# Side chains at the interface of a uL22 minibinder

The starting design was an 88-residue helical minibinder, lying mainly by its second helix against the large ribosomal subunit protein uL22 from Bacteroidota. All structures and effects on binding described here came from computation and have not been tested experimentally.

Target sequence: MGKRKRLMAEEIKNKKSQTYFAKLNKCPMSARKMRPIANLVRGKSIEDALVILKTTPKKGARFLYKLLLHNIDNYKQKSKSGLRIEEAQLYIKTLMVNQGPALKRYRPAARGSAHPIRKESCHIYMELASRVEEMSANINNSEVESFNNTEV

Starting binder: SGMSEAEFRAEMREIMRRIRNLRRAYLDFLAELDEEDEIDAQIIELLRIFLIAYLKDGLELMEEYPKGDGEDIRAEFRRLRAETEAAL

The two are predicted to dock like this:
Amino acid sequence: MGKRKRLMAEEIKNKKSQTYFAKLNKCPMSARKMRPIANLVRGKSIEDALVILKTTPKKGARFLYKLLLHNIDNYKQKSKSGLRIEEAQLYIKTLMVNQGPALKRYRPAARGSAHPIRKESCHIYMELASRVEEMSANINNSEVESFNNTEV
Amino acid sequence: SGMSEAEFRAEMREIMRRIRNLRRAYLDFLAELDEEDEIDAQIIELLRIFLIAYLKDGLELMEEYPKGDGEDIRAEFRRLRAETEAAL
């Protein structure tokens, strides 16, 4: 691997180390049923998302608010910004629902036989971001770009 | 500045209105949760923290306005904050 490719790989690794994400693979619910629930909260603040998901009567909302709580805990443990959770202005930046493999299930029948049932699954990826951290990063990037343009 | 006393009071009243609406919504939602459920307990803790922070931020915004005739609105807000924190 050349020097430029190694530096690019290190940059990608550093960006991933600064992202606050959580995954739920093989969630026992179809992607088609999960996506409308995910659409309710994509882009919302975490406090609004918690209220929305907890008041939504649909089964899939349970998986999403549990994943959201796990992701908030990930932020608390990984963040180096020094921001308290209430100061960070966290929001759901990315929420992807992809089709997963079919899961085999067995349901006991009243006559004592078990029948296999194929149940659709989905894979969920959720990424949180801080408005405060993004605002600071955008200011720094704008200053660097302005400086570079002036020197050219 | 270019803002009149009436405009400052109107802005402080709007801050108060938004905070009263948010407070009512949060307290109503929290009342529906089960403190003995592990997941609900985590949500309660988070939303208590956010509501307390929102009340603090609202008061700080009002304190940036001229102190003159708006002090009655700030005093009303401080009472609301104290009542809410006691209820949490």

Along binder helix 2, I39 rested on target Y65, K66 and L69, and I43 on target K54 and L69, while binder D40 formed a salt bridge with target K54. Further along, binder L46 met target I72, L47 met target E47, and I49, F50 and A53 gathered around target E86. Binder F29 in helix 1 and L33 in the following loop also reached target K54.

Each candidate carried one swap and was compared with the incumbent, the best design so far.

## The target-facing side of helix 2

As a result of I43L, predicted affinity decreased sharply. Binder I43 had lain against target K54 and L69, but the leucine candidate had no reliable placement on the target. The two side chains are equally large and similarly hydrophobic, so the fit probably depended on shape: isoleucine branches next to the backbone, leucine one carbon further out.

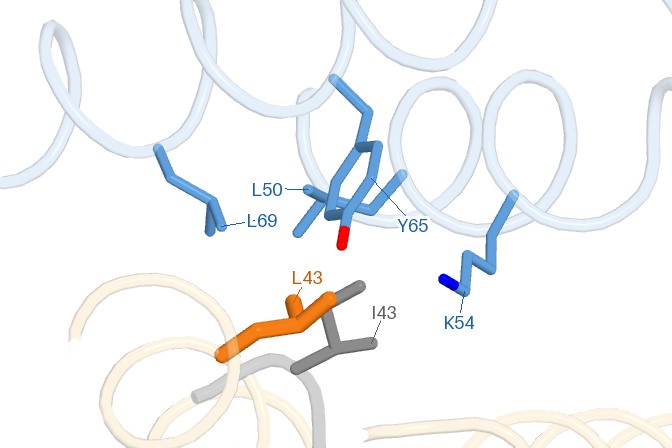
Binder swap I43L near target L50, K54, Y65 and L69, with the old side chain gray, the new one orange and target residues blue. These views use one predicted model apiece and draw its polar contacts as dashes; the text follows the consensus of the predictions, so the two can differ.

With F50W, modelled binding deteriorated relative to the incumbent. Binder F50 had sat among target I46, E47, I85 and E86, whereas the tryptophan version could not be positioned with confidence. Its double ring may have been too broad for that space.

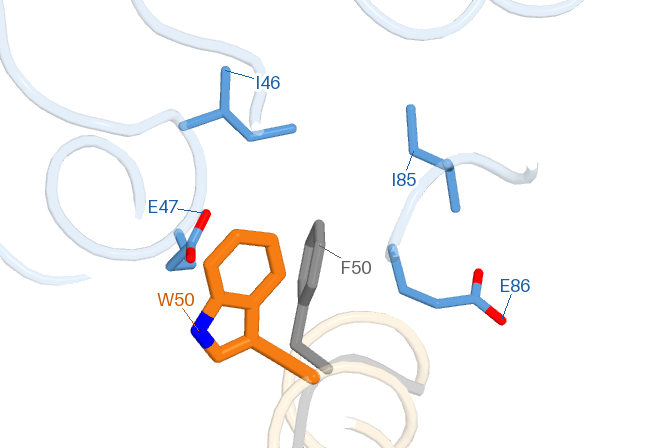
F50W laid onto the incumbent's pose, with target I46, E47, I85 and E86.

The model indicated that I39D greatly weakened the interface. Binder I39 had covered target Y65, K66 and L69, and no dependable arrangement emerged with aspartate. A nearby lysine might seem to invite an acid, but lysine also offers a long hydrocarbon stem, and losing nonpolar contact here probably outweighed any attraction between charges.

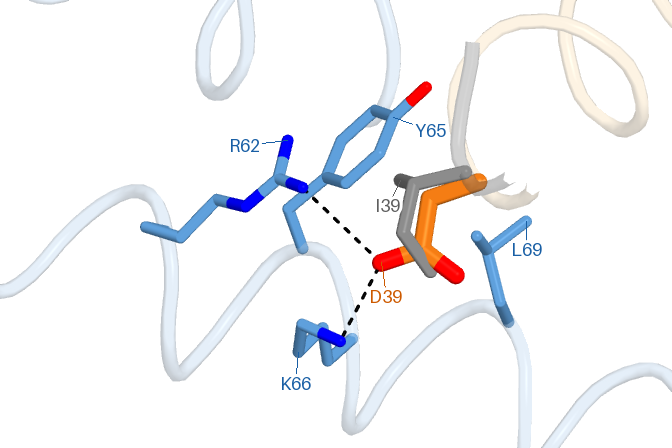
I39D beside target R62, Y65, K66 and L69.

The A53L candidate showed a large predicted loss of affinity. Binder A53 had touched target E86 with a side chain that is only a methyl group. Leucine left the complex uncertain, suggesting that there was little spare room.

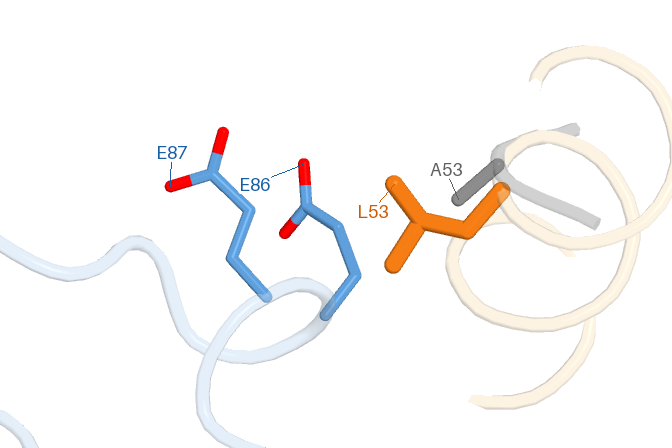
A53L superimposed on the incumbent's pose, near target E86 and E87.

Following I49A, computed affinity fell. Binder I49 had also leaned on target E86, and the alanine version had no well-defined position on the target. Shortening the side chain presumably removed useful packing surface.

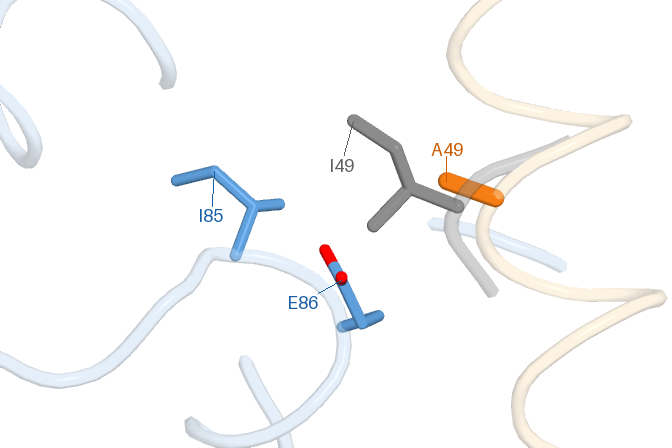
I49A next to target I85 and E86.

For F50I, predicted binding was far poorer than the incumbent's. The ring's contacts with target I46, E47, I85 and E86 gave way to an uncertain complex. Isoleucine is hydrophobic too, but probably lacked the reach and flat face of phenylalanine.

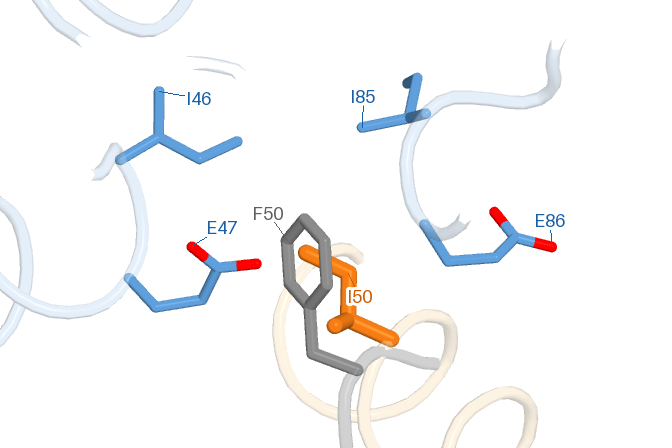
F50I among target I46, E47, I85 and E86.

In the model, A53V weakened the interface severely. Alanine's contact with target E86 was replaced by no trustworthy arrangement. Since valine fared as leucine had, even modest added bulk seemed too much at this point on the helix.

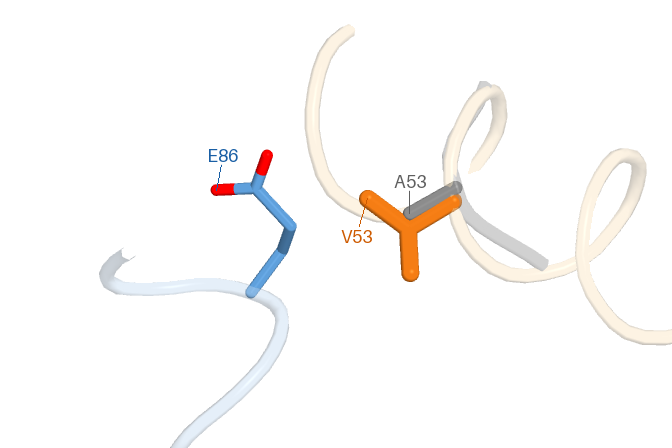
A53V laid onto the incumbent's pose, facing target E86.

Candidate F50Y gave a predicted loss of affinity, and its placement was unreliable. Tyrosine adds only a hydroxyl to the ring that had nestled by target I46 and I85. That group may have been crowded, or stripped of water without finding a hydrogen-bond partner.

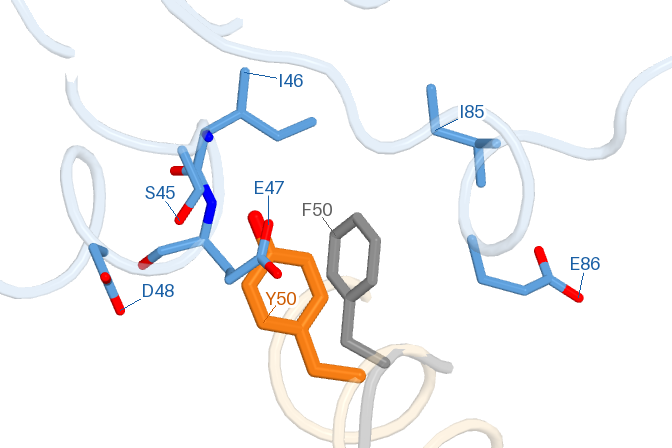
F50Y superimposed on the incumbent's pose, with target S45, I46, E47, D48, I85 and E86.

As a result of I39F, expected affinity decreased. Where isoleucine had fitted against target Y65, K66 and L69, phenylalanine yielded no convincing pose. The penalty was smaller than with aspartate, consistent with a site that preferred nonpolar character but also cared about shape. The starting design remained the incumbent.

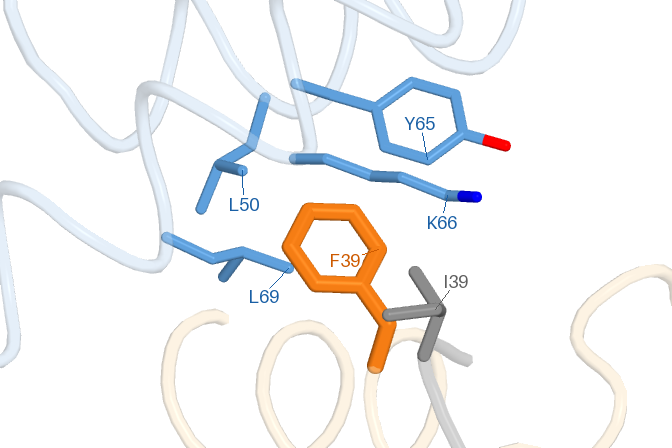
I39F laid onto the incumbent's pose, near target L50, Y65, K66 and L69.

## The two helices and the margins of the site

With F29V, predicted binding improved, and this candidate became the incumbent. In binder helix 1, F29 had contacted target V51, K54 and T55, whereas valine retained only K54. Lost contacts do not explain a gain, although the smaller side chain may have let the helices settle differently against the target.

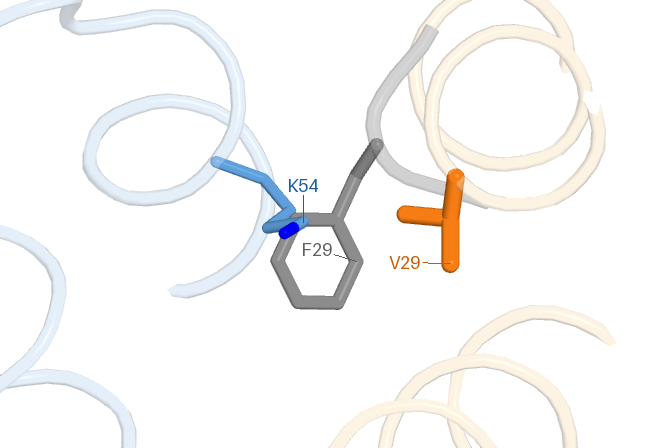
F29V near target K54, with the earlier binder laid onto the candidate's pose.

The model indicated that F50L greatly weakened the interface. In the incumbent, binder F50 touched target I46, E47 and E86, but with leucine the binder could not be placed reliably. Both aliphatic replacements had now cost more than either aromatic one, suggesting that a flat ring mattered and that phenylalanine's fitted best.

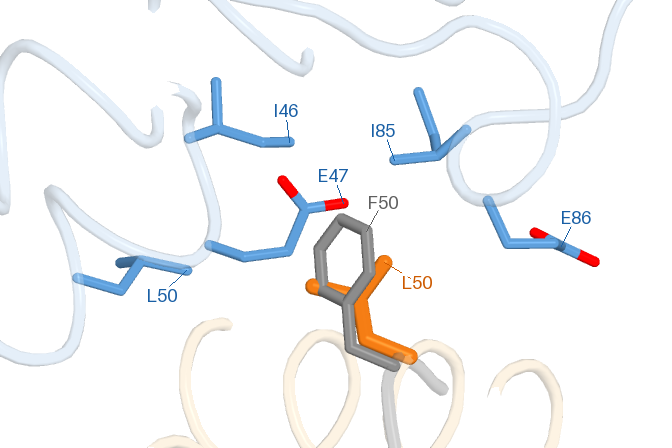
F50L among target I46, E47, L50, I85 and E86.

Candidate K56R showed a predicted loss of affinity. Binder K56 in helix 2 had no consistent partner, while arginine brought its positive charge close to target R84. Elsewhere, binder Y26 and V29 gained contact with target V51, and L33 with target K54. However, binder R18 lost its salt bridge to target D48, A25 left target V51, and I39 left target L69. Repulsion may have contributed, though it could not be separated from these wider shifts.

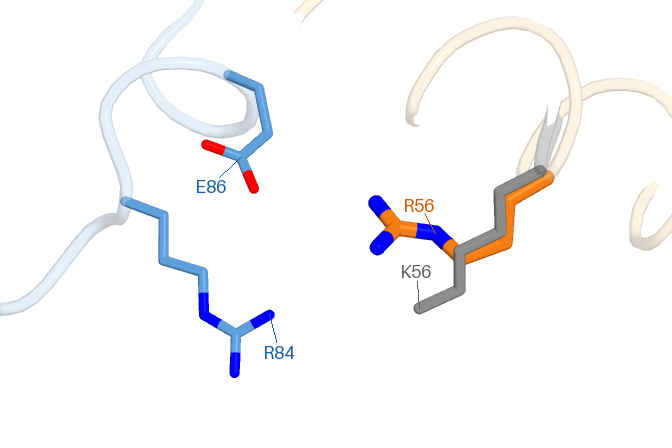
K56R beside target R84 and E86.

Following G2N, computed affinity increased, and the swap was carried forward alongside F29V. Neither glycine nor asparagine made lasting contact with the target from this loop at the binder's N-terminus, so the contacts offered no explanation.

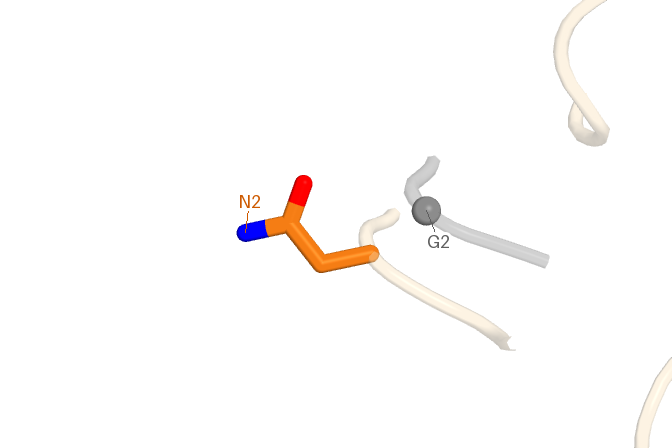
G2N, with no target residue near enough to be drawn.

For N21D, predicted binding stayed about level with the incumbent's, and the swap was not kept. Binder N21 in helix 1 had only grazed target V51, while aspartate sat more fully against it. The two side chains are similar in shape, and valine offers the new charge no partner, which may explain the lack of benefit.

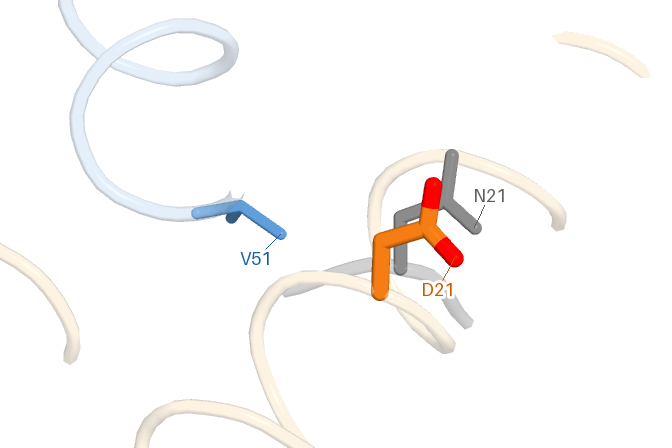
N21D next to target V51.

## Around target L50, Y65 and L69

In the model, L47H strengthened the interface, producing a new incumbent. By this stage binder L47 in helix 2 merely brushed target L50 and V51, whereas histidine settled against target L50 and Y65. Its flat ring plausibly suited those nonpolar and aromatic neighbors.

Helix 1 adjusted too: binder N21 engaged target V51, L22 engaged target L50, and A25 moved from target V51 to K54. Binder R18 lost its salt bridge with target D48, and I39 lost contact with target Y65, so the predicted gain may have reflected the whole rearrangement.

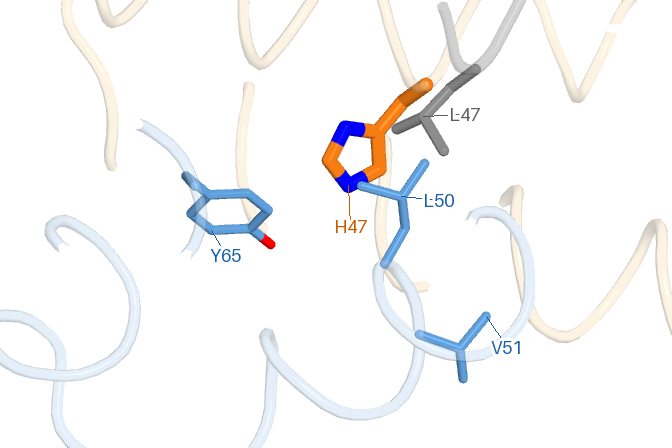
L47H with target L50, V51 and Y65.

Candidate Q42E gave a large predicted loss of affinity. Binder Q42 had rested on target L69, and glutamate left the complex without a dependable pose. Because the shape hardly changed, the likely cost was placing a charge against a hydrophobic side chain.

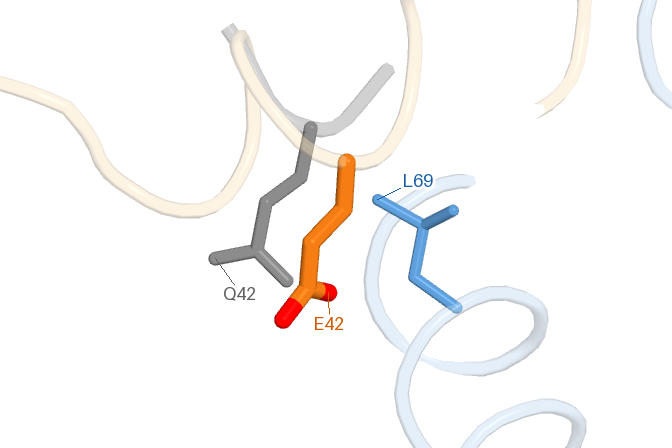
Q42E beside target L69.

As a result of H47D, predicted affinity dropped steeply. Histidine had lain against target L50 and Y65, but the aspartate version could not be placed with confidence. Aspartate is short, charged and less suited to a helix, so histidine's advantage over leucine probably came from its ring rather than from polarity alone.

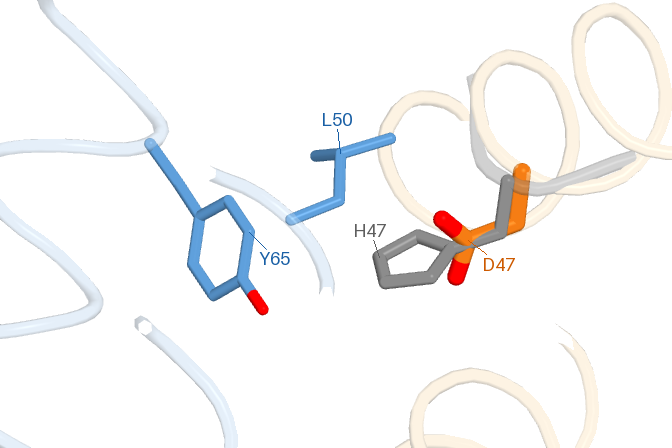
H47D laid onto the incumbent's pose, with target L50 and Y65.

With V29F, modelled binding improved on the incumbent's, and the swap was kept. Binder V29 had scarcely reached target Y65, while phenylalanine packed against it. Binder A25 regained target V51 and E32 formed a salt bridge with target K58, although H47 lost contact with target Y65.

This swap restored the original residue, but its ring now met Y65 instead of target V51, K54 and T55. The preferred side chain at position 29 therefore seemed to depend on the rest of the binder and how it sat.

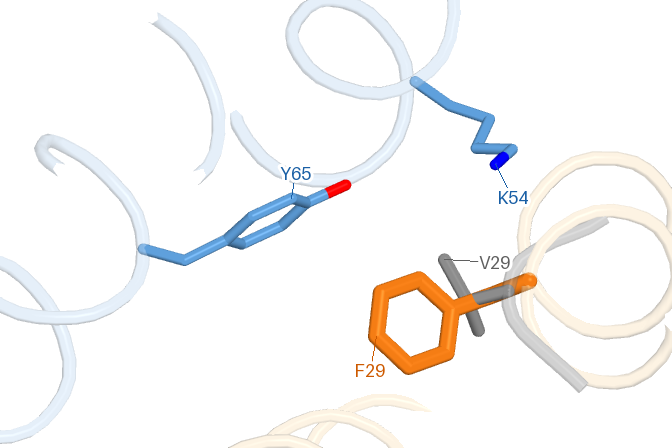
V29F near target K54 and Y65.

## The interface as a whole

The best design overall was the V29F candidate, which differed from the start only by G2N and L47H. Its predicted binding was far better than the starting design's, and its interface was modelled with confidence.

Final binder: SNMSEAEFRAEMREIMRRIRNLRRAYLDFLAELDEEDEIDAQIIELHRIFLIAYLKDGLELMEEYPKGDGEDIRAEFRRLRAETEAAL

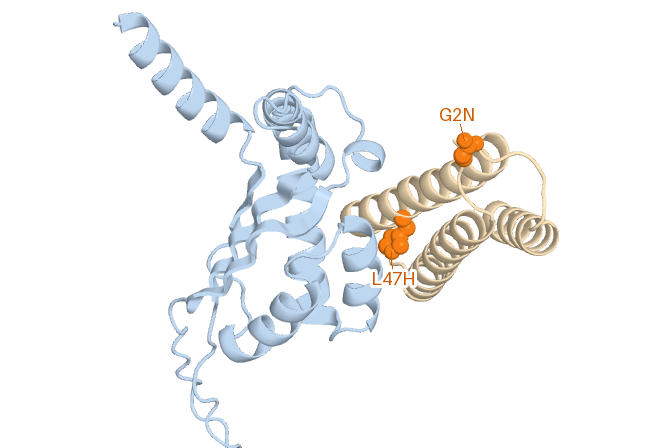
The final complex, with the target pale blue, the binder pale orange and the side chains that differ from the start shown as orange spheres.

The predictions favored a closely fitted, largely nonpolar face on binder helix 2. At one end, that meant phenylalanine at position 50 among target I46, E47, I85 and E86, flanked by a substantial side chain at 49 and a small alanine at 53. Toward the other end, it meant isoleucines at 39 and 43, finally against target R62 and K66 and against target Y65 respectively, with neutral Q42 over target L69. Histidine at 47 suited target L50, and in that setting a ring at 29 suited target Y65.

Untested positions completed the modelled interface. Binder L22, A25 and L46 covered target L50, V51 and I72, while binder E32 formed salt bridges with target K54 and K58, and binder D37 and D40 with target R62.

The predictions argued against acids at binder positions 39, 42 and 47, extra bulk at 53, trimming 49, reshaping 39, 43 or 50, and arginine at 56 near target R84. They favored keeping negative charge where it could pair with the target's lysines and arginines, and matching shape closely wherever side chains packed together.